Side-chain substitutions in a nanobody against a bacterial toxin

The target is the toxin of a phage/plasmid maintenance toxin/antidote system from Enterobacterales.

Target sequence: MIFLTANDIAEFNAEIIPNGRPDNSKIEAVASRVLNAHHYDNVDDVYQLAAIYLIAISRGHIFLDGNKRTAFQSMALFLGINGVDLCASNQLEELTVEAAQGKIGVEQITEQLRELTE

Starting nanobody, numbered sequentially along the chain: QVQLQESGGGLVQPGGSLRLSCAASGFTFSDYGMSWVRQAPGEGREWVSSIIRSGGHTYYADSVKGRFTIARDNVKNTLYLLMDSLKSDDTAVYYCARGLSSWYQFVNAYWGQGTQVTVSS

Predicted starting complex, target first:
């Protein structure tokens, strides 16, 4: 299982928002939270780990702007580097917005990601 | 009309090197993330490498890390994969893939026809 570094996440936002003001401690906390879910909570489901990236980045107020886009790009890359390609769908933006608003949780996001990769 | 044309594949001995190219047209190349994906006979597609639209950050599968280098030239609208220390397990058709949009760089939406790489002693 390949995980994103804090720098990987920061680079996505920097490309979108060149003058962003990242909170490095929050970025490191997100990278650690996903690793700890895998190592300490025995989360082995790649879709569930991807959902944690989406939630943590989109809700964490890590960046001044672009949190939703950075969250989605991080989740999509994590899936891709671990052998899971998301299908192109109009539902991808809706999923990201609902996750960021707190309308859906890890379980619902995980299920929707499985449907979007088949 | 998005067009992706791979080239540079061929037959090579183990330990050899190849450089793949992907010529892009029909879209603003510098707005999109790009990926290489490969498919061995009878296998599903396997992600190999990705590069963000600016070229400033790259990502590799563990199986190719340290041996392959992805690069892009946003002036020539060309994606590259430099492959060193090739192994028989690298035998596959290699596809160039473009992200869905400028915001969804790693959701692959458009694919080239592929170029065959065969590593055989």
């Amino acid at each position: 299982m390949i995980f994103l570094t804090a720098n990987d996440i920061a680079e996505f936002n920097a490309e979108i928002i060149p003058n962003g003001r990242p909170d490095n401690s929050k970025i490191e906390a997100v990278a650690s939270r996903v690793l700890n879910a895998h190592h300490y909570d025995n989360v082995d489901d790649v879709y569930q780990l991807a959902a944690i990236y989406l939630i943590a980045i989109s809700r964490g107020h890590i960046f001044l702007d672009g949190n939703k886009r950075t969250a989605f790009q991080s989740m999509a890359l994590f899936l891709g580097i671990n052998g899971v390609d998301l299908c192109a769908s109009n539902q991808l933006e809706e999923l990201t917005v609902e996750a960021a608003q707190g309308k859906i949780g890890v379980e619902q996001i995980t299920e929707q990601l499985r449907e979007l990769t088949e | 009309q998005v067009q992706l044309q791979e080239s540079g594949g061929g037959l090579v001995q183990p330990g050899g090197s190849l450089r793949l190219s992907c010529a892009a047209s029909g879209f603003t190349f510098s707005d999109y993330g790009m990926s290489w994906v490969r498919q061995a006979p009878g296998e599903g597609r396997e992600w190999v490498s990705s590069i963000i639209r600016s070229g400033g950050h790259t990502y590799y599968a563990d199986s190719v890390k340290g041996r392959f280098t992805i690069a892009r030239d946003n002036v020539k609208n060309t994606l590259y994969l430099l492959m060193d220390s090739l192994k028989s397990d690298d035998t596959a058709v290699y596809y160039c893939a473009r992200g869905l949009s400028s915001w969804y760089q790693f959701v692959n939406a458009y694919w080239g026809q592929g170029t065959q790489v065969t590593v055989s002693s």

Every structure and effect on binding described here comes from computation, not experiment.

Does Arg53Lys, in the nanobody's CDR2, compromise recognition of the target?

Result: No, predicted recognition is about the same. Arg53 forms a salt bridge and hydrogen bonds with target Glu15, whereas lysine only rests against it, so those bonds seem to add little overall. The starting sequence remains the working design.

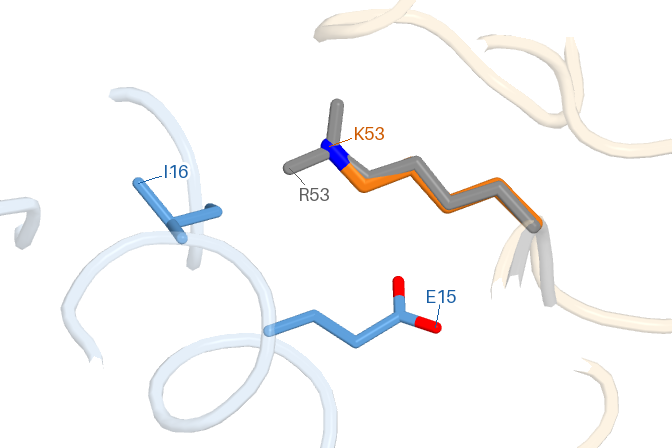
Arg53Lys beside target Glu15 and Ile16, with the old side chain gray, the new one orange and target residues blue. In every panel, a dashed line is a polar contact in that particular model; the text counts only contacts that most of the models share.

Would the nanobody bind better or worse after Ile52Leu and His57Leu, both in CDR2?

Result: Neither, binding is expected to be similar. Leu52 meets target Phe12 and Glu15 as isoleucine does. Leu57 keeps the contact with target Glu11 but cannot make histidine's hydrogen bond to Asp8. Neither substitution is kept.

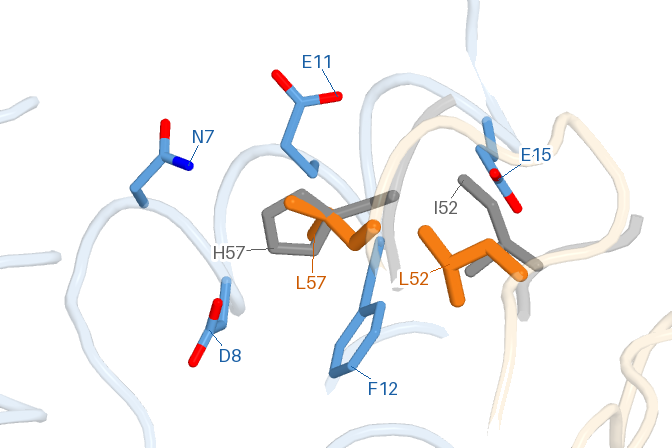
Ile52Leu and His57Leu with target Asn7, Asp8, Glu11, Phe12 and Glu15.

Is it true that Arg53Phe, together with Val107Thr in CDR3, would leave binding unaffected?

Result: No, binding is predicted to drop. The mutant cannot be placed reliably on the target, so its contacts are unknown. Threonine may be too polar for valine's place against target Phe72, Leu86 and Leu92, but the change at 53 could also be responsible. Both are set aside.

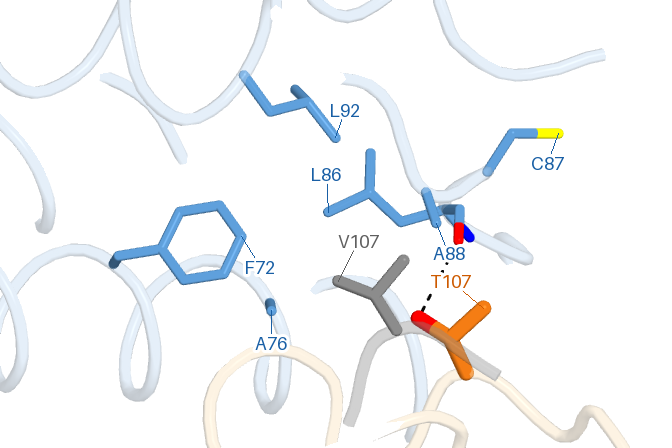
Val107Thr among target residues including Phe72, Leu86 and Leu92.

How is binding affected by Trp103Tyr in CDR3?

Result: Hardly at all, in the prediction. Tyrosine preserves the packing against target Arg69 and the backbone hydrogen bond to Gln73, and adds a bond to the Arg69 backbone. Elsewhere, nanobody His57 loses its bond to target Asp8. Either aromatic side chain seems to serve, and Trp103 stays.

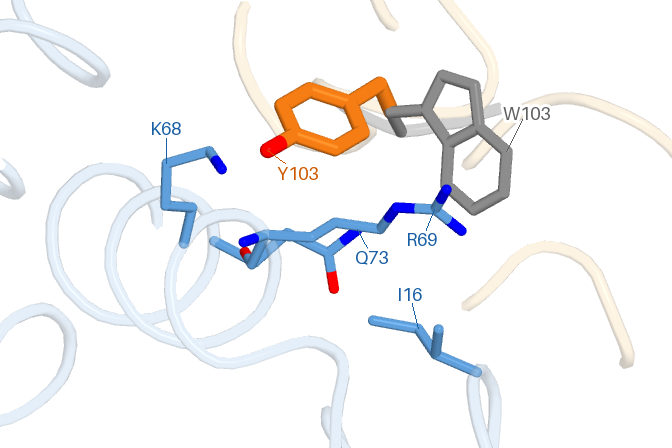
Trp103Tyr with target Ile16, Lys68, Arg69 and Gln73.

Does pairing Tyr59Asn in CDR2 with Gln105Trp in CDR3 favour or disfavour binding?

Result: It strongly favours predicted binding. Gln105 hydrogen-bonds to target Glu15 and Gln73, while tryptophan spreads across Phe12, Glu15, Ile16 and Gln73 and bonds to Gln73 through its backbone. Its broad ring plausibly buries more of this helical surface.

Asn59 gives up tyrosine's packing against target Asp8 and Phe12, still touches Leu77 and gains a hydrogen bond to Asp8. Nanobody His57 now reaches target Phe12, and nanobody Phe106 reaches target Gln73. This mutant alone cannot divide the credit, and both substitutions enter the working design.

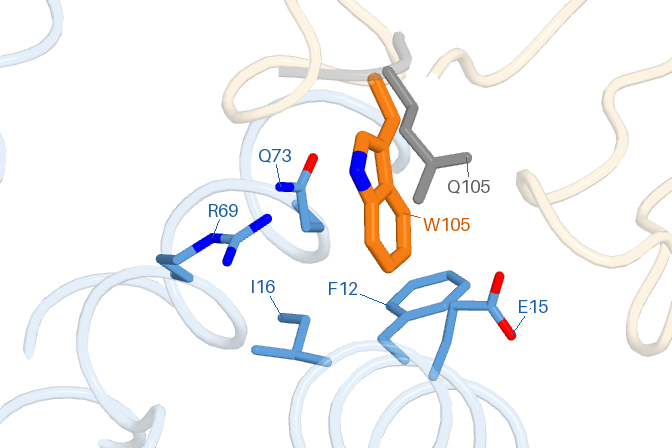
Gln105Trp with target Phe12, Glu15, Ile16, Arg69 and Gln73.

Does Trp105Tyr compromise recognition of the target?

Result: Yes, modelled recognition suffers. Tyrosine hydrogen-bonds to target Glu15 and Gln73 and lies against Gln73, but loses the packing with Phe12, Glu15 and Ile16. Nanobody Asp62 also parts from target Ile2. Polar bonds apparently do not repay the coverage of the larger ring, so Trp105 is retained.

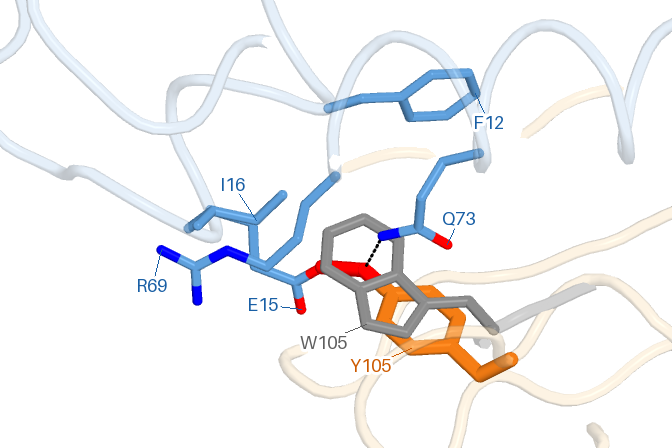
Trp105Tyr with target Phe12, Glu15, Ile16, Arg69 and Gln73.

Would the nanobody bind better or worse after Tyr104Gly in CDR3?

Result: Far worse, by prediction. Tyrosine sits against target Phe72 and Glu93, whereas glycine only grazes Phe72 and Gln73. The contact between nanobody Asp62 and target Ile2 is lost too. Removing the ring probably leaves a gap and may loosen the loop. Tyr104 stays.

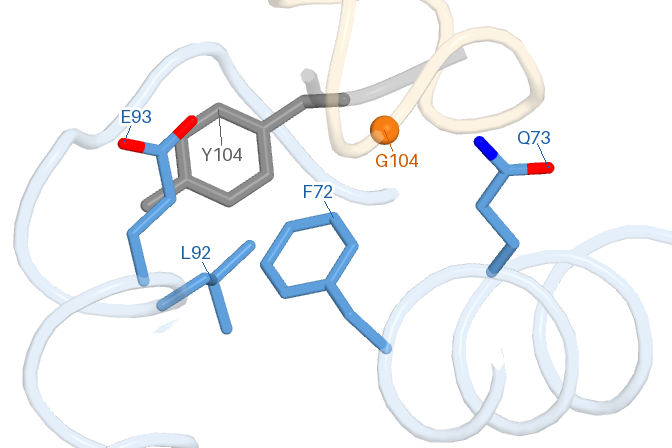
Tyr104Gly with target Phe72, Gln73, Leu92 and Glu93.

Is it true that Trp105Gln would leave binding unaffected?

Result: No, computed binding drops. Glutamine regains its hydrogen bonds to target Glu15 and Gln73 but packs only against Gln73. Nanobody Arg53 gains a backbone bond to target Glu15, while nanobody His57 loses touch with target Phe12. Because Asn59 is still present, this comparison shows that Trp105 contributes in its own right, and it is kept.

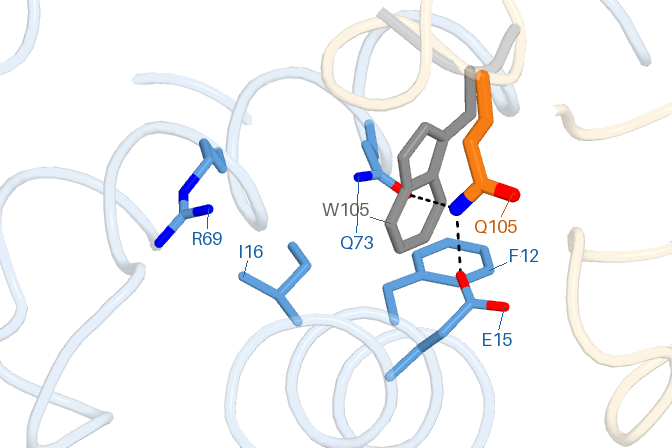
Trp105Gln with target Phe12, Glu15, Ile16, Arg69 and Gln73.

How is binding affected by Gly33Ala in CDR1?

Result: Positively, according to the prediction. Neither residue makes a lasting contact with the target, although the nanobody's framework residue Trp47 now meets target Leu77. The effect looks indirect, with the added methyl group perhaps steadying the binding loops. Ala33 joins the working design.

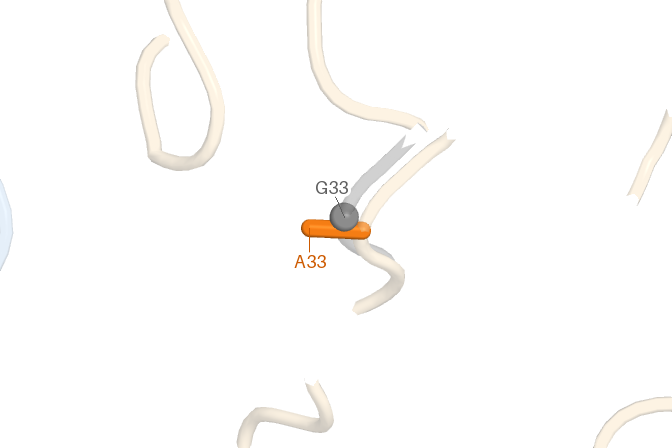
Gly33Ala, with no target residue near enough to be drawn.

Does combining Asp31Thr in CDR1 with Trp105Gln favour or disfavour binding?

Result: It heavily disfavours predicted binding, and no dependable bound arrangement emerges. Asp31 has no steady target contact, while Trp105 covers target Phe12, Glu15, Ile16 and Gln73. Losing tryptophan probably accounts for part of the fall, but the contacts do not explain why it is steeper than before. The working design is unchanged.

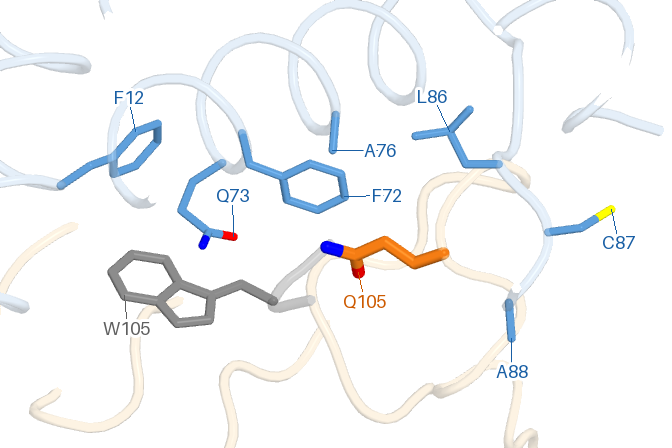
Trp105Gln in the mutant laid onto the earlier design's pose, with target residues including Phe12, Phe72, Gln73 and Ala76.

Does Gly56Tyr in CDR2 compromise recognition of the target?

Result: No, recognition is predicted to be essentially unaffected. Glycine just brushes target Glu11, and tyrosine finds no stable partner. Extra bulk seems to bring nothing when it does not meet the target, and Gly56 stays.

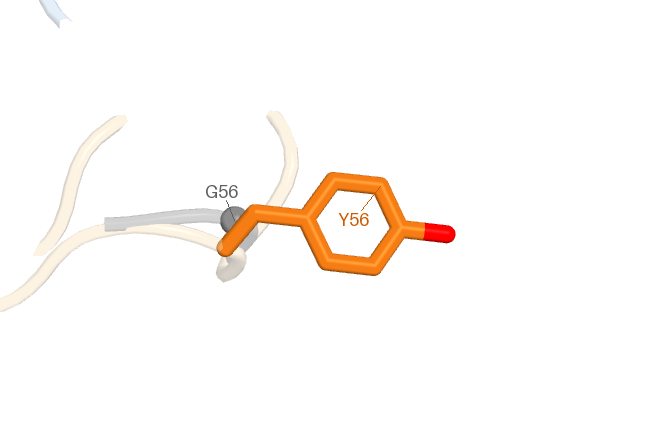
Gly56Tyr, with no target residue near enough to be drawn.

Would the nanobody bind better or worse after Arg53Phe and Tyr104Phe?

Result: Worse, as modelled. Phe53 replaces the salt bridge to target Glu15 with simple packing, and nanobody Ser54 loses its backbone bond to that glutamate. Phe104 touches target Phe72, Leu92 and Glu93 but lacks the hydroxyl that bonds to the Glu93 backbone. Either substitution could be at fault, and neither is kept.

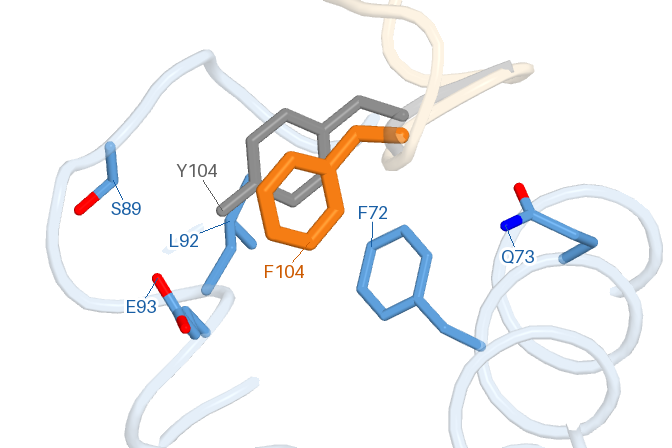
Tyr104Phe with target Phe72, Gln73, Ser89, Leu92 and Glu93.

Is it true that Arg53Pro would leave binding unaffected?

Result: No, binding is expected to rise. In the working design, Arg53 pairs with target Glu15 but also lies near the positive charge of target Arg69. Proline simply rests against Glu15. It may relieve that repulsion and stiffen CDR2 in a useful shape, outweighing the lost salt bridge. Pro53 is carried forward.

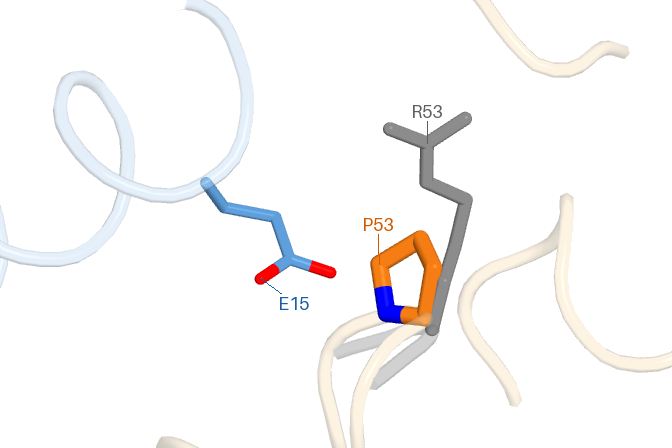
Arg53Pro beside target Glu15.

Does His57Gly, together with Phe106Leu in CDR3, favour or disfavour binding?

Result: The pair greatly disfavours computed binding, and the mutant's placement is uncertain. His57 bonds to target Asp8 and lies against Asp8, Glu11 and Phe12. Phe106 nestles among target Phe12, Gln73, Ala76 and Leu77. Both substitutions shrink well-engaged side chains, so their costs cannot be separated, and both are dropped.

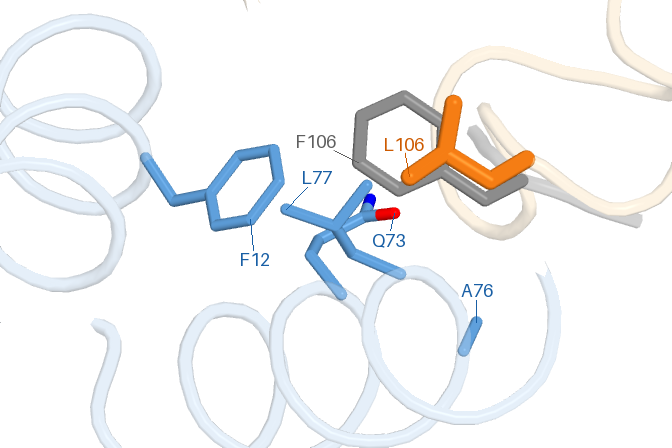
Phe106Leu with target Phe12, Gln73, Ala76 and Leu77.

Does Tyr104Asn compromise recognition of the target?

Result: Yes, predicted recognition weakens. Asparagine still meets target Phe72 but loses Leu92 and Glu93, including the bond to the Glu93 backbone. Nanobody Trp103 picks up a contact with target Glu93, apparently without making up the loss. Asparagine seems too short to span this patch, and Tyr104 remains.

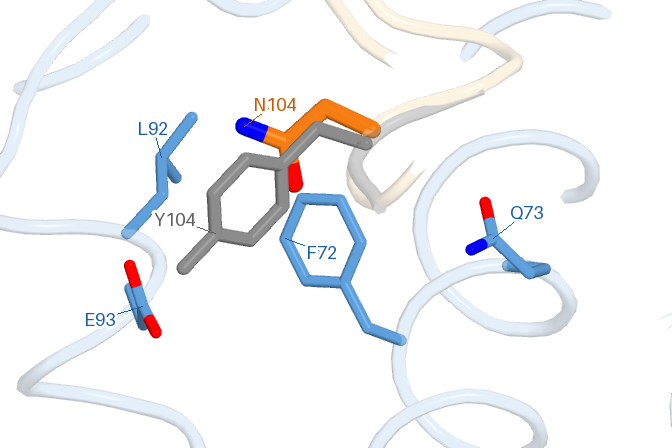
Tyr104Asn with target Phe72, Gln73, Leu92 and Glu93.

Would the nanobody bind better or worse after Phe106Gly?

Result: Much worse, in the prediction, with no trustworthy model of the complex. Glycine has nothing to put in the ring's place among target Phe12, Gln73, Ala76 and Leu77. This single substitution suggests that Phe106 is a hydrophobic anchor, and it is retained.

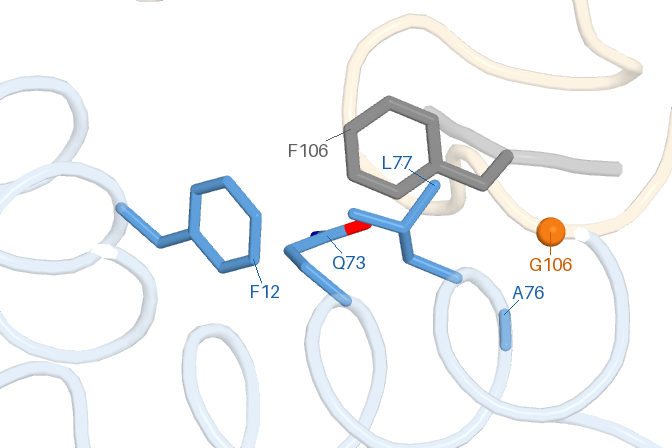
Phe106Gly laid onto the earlier design's pose, with target Phe12, Gln73, Ala76 and Leu77.

Is it true that Tyr104Trp with Phe106Leu would leave binding unaffected?

Result: No, predicted binding falls sharply, and the new contacts cannot be assigned with confidence. Tryptophan lacks the hydroxyl that Tyr104 offers to target Glu93, and leucine may underfill the space beside target Phe12 and Leu77. Both mutants containing Phe106Leu fare badly, though neither isolates it. The working design stands.

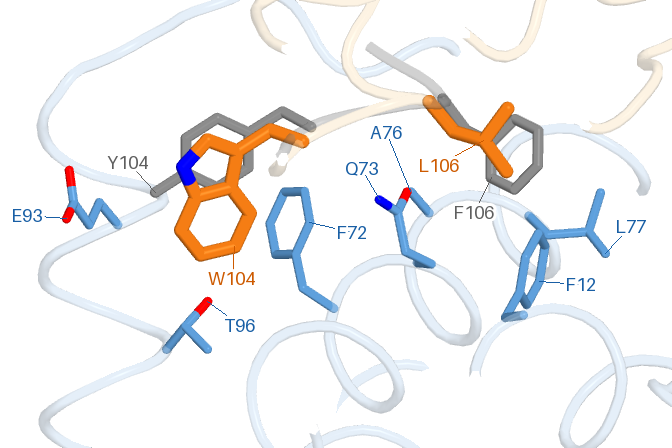
Tyr104Trp and Phe106Leu with target residues including Phe12, Phe72, Leu77 and Glu93.

How is binding affected by Pro53Ser?

Result: Very negatively, as computed. Proline leans on target Glu15, while the serine mutant has no reliable position on the target. Serine is also uncharged, so removing arginine's charge is unlikely to be the whole of proline's advantage. Its ring and restricted backbone probably matter, and Pro53 is kept.

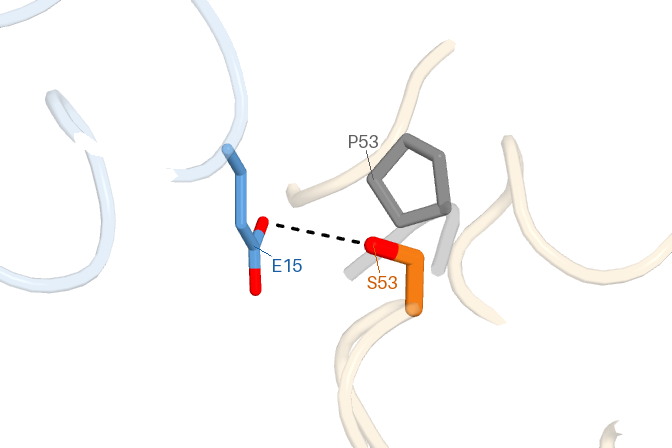
Pro53Ser beside target Glu15.

The best design overall carries Gly33Ala, Arg53Pro, Tyr59Asn and Gln105Trp. It is predicted to bind far better than the starting nanobody, through a confidently modelled interface.

Final sequence: QVQLQESGGGLVQPGGSLRLSCAASGFTFSDYAMSWVRQAPGEGREWVSSIIPSGGHTNYADSVKGRFTIARDNVKNTLYLLMDSLKSDDTAVYYCARGLSSWYWFVNAYWGQGTQVTVSS

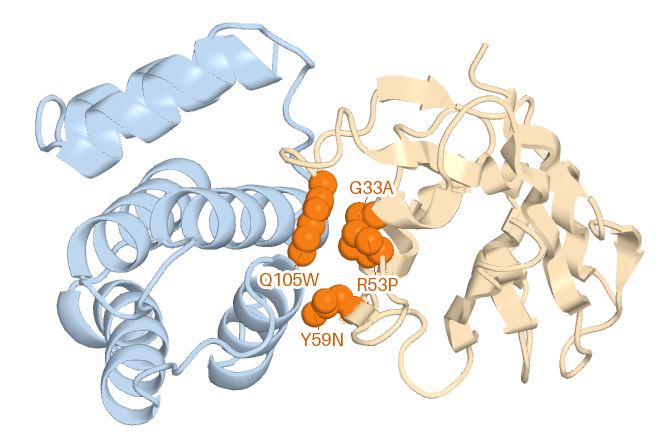
The whole final complex, with the target pale blue, the nanobody pale orange and side chains that differ from the start as orange spheres.

What does this target want from a binder?

The predictions favour an aromatic CDR3 laid across the target's helices. Tryptophan at 105 covers target Phe12, Glu15, Ile16 and Gln73, and outperforms tyrosine and glutamine. Phenylalanine at 106 fills the neighbouring site by target Ala76 and Leu77. Tyrosine at 104 spans target Phe72 and Leu92 and bonds to the Glu93 backbone. Position 103 accepts tryptophan or tyrosine, while nanobody Val107 and Trp47 add hydrophobic contacts.

In the other loops, the predictions favour proline at 53 and alanine at 33, probably in part for the shape they give the nanobody. Polar side chains bond to the target's acidic residues, with nanobody Ser54 meeting target Glu15 and nanobody His57 and Asn59 meeting target Asp8, though the separate worth of these bonds is unproven.

The changes to avoid, on these predictions, are glycine at 104 or 106, asparagine at 104, serine at 53, and trading the broad packing of Trp105 for side-chain hydrogen bonds.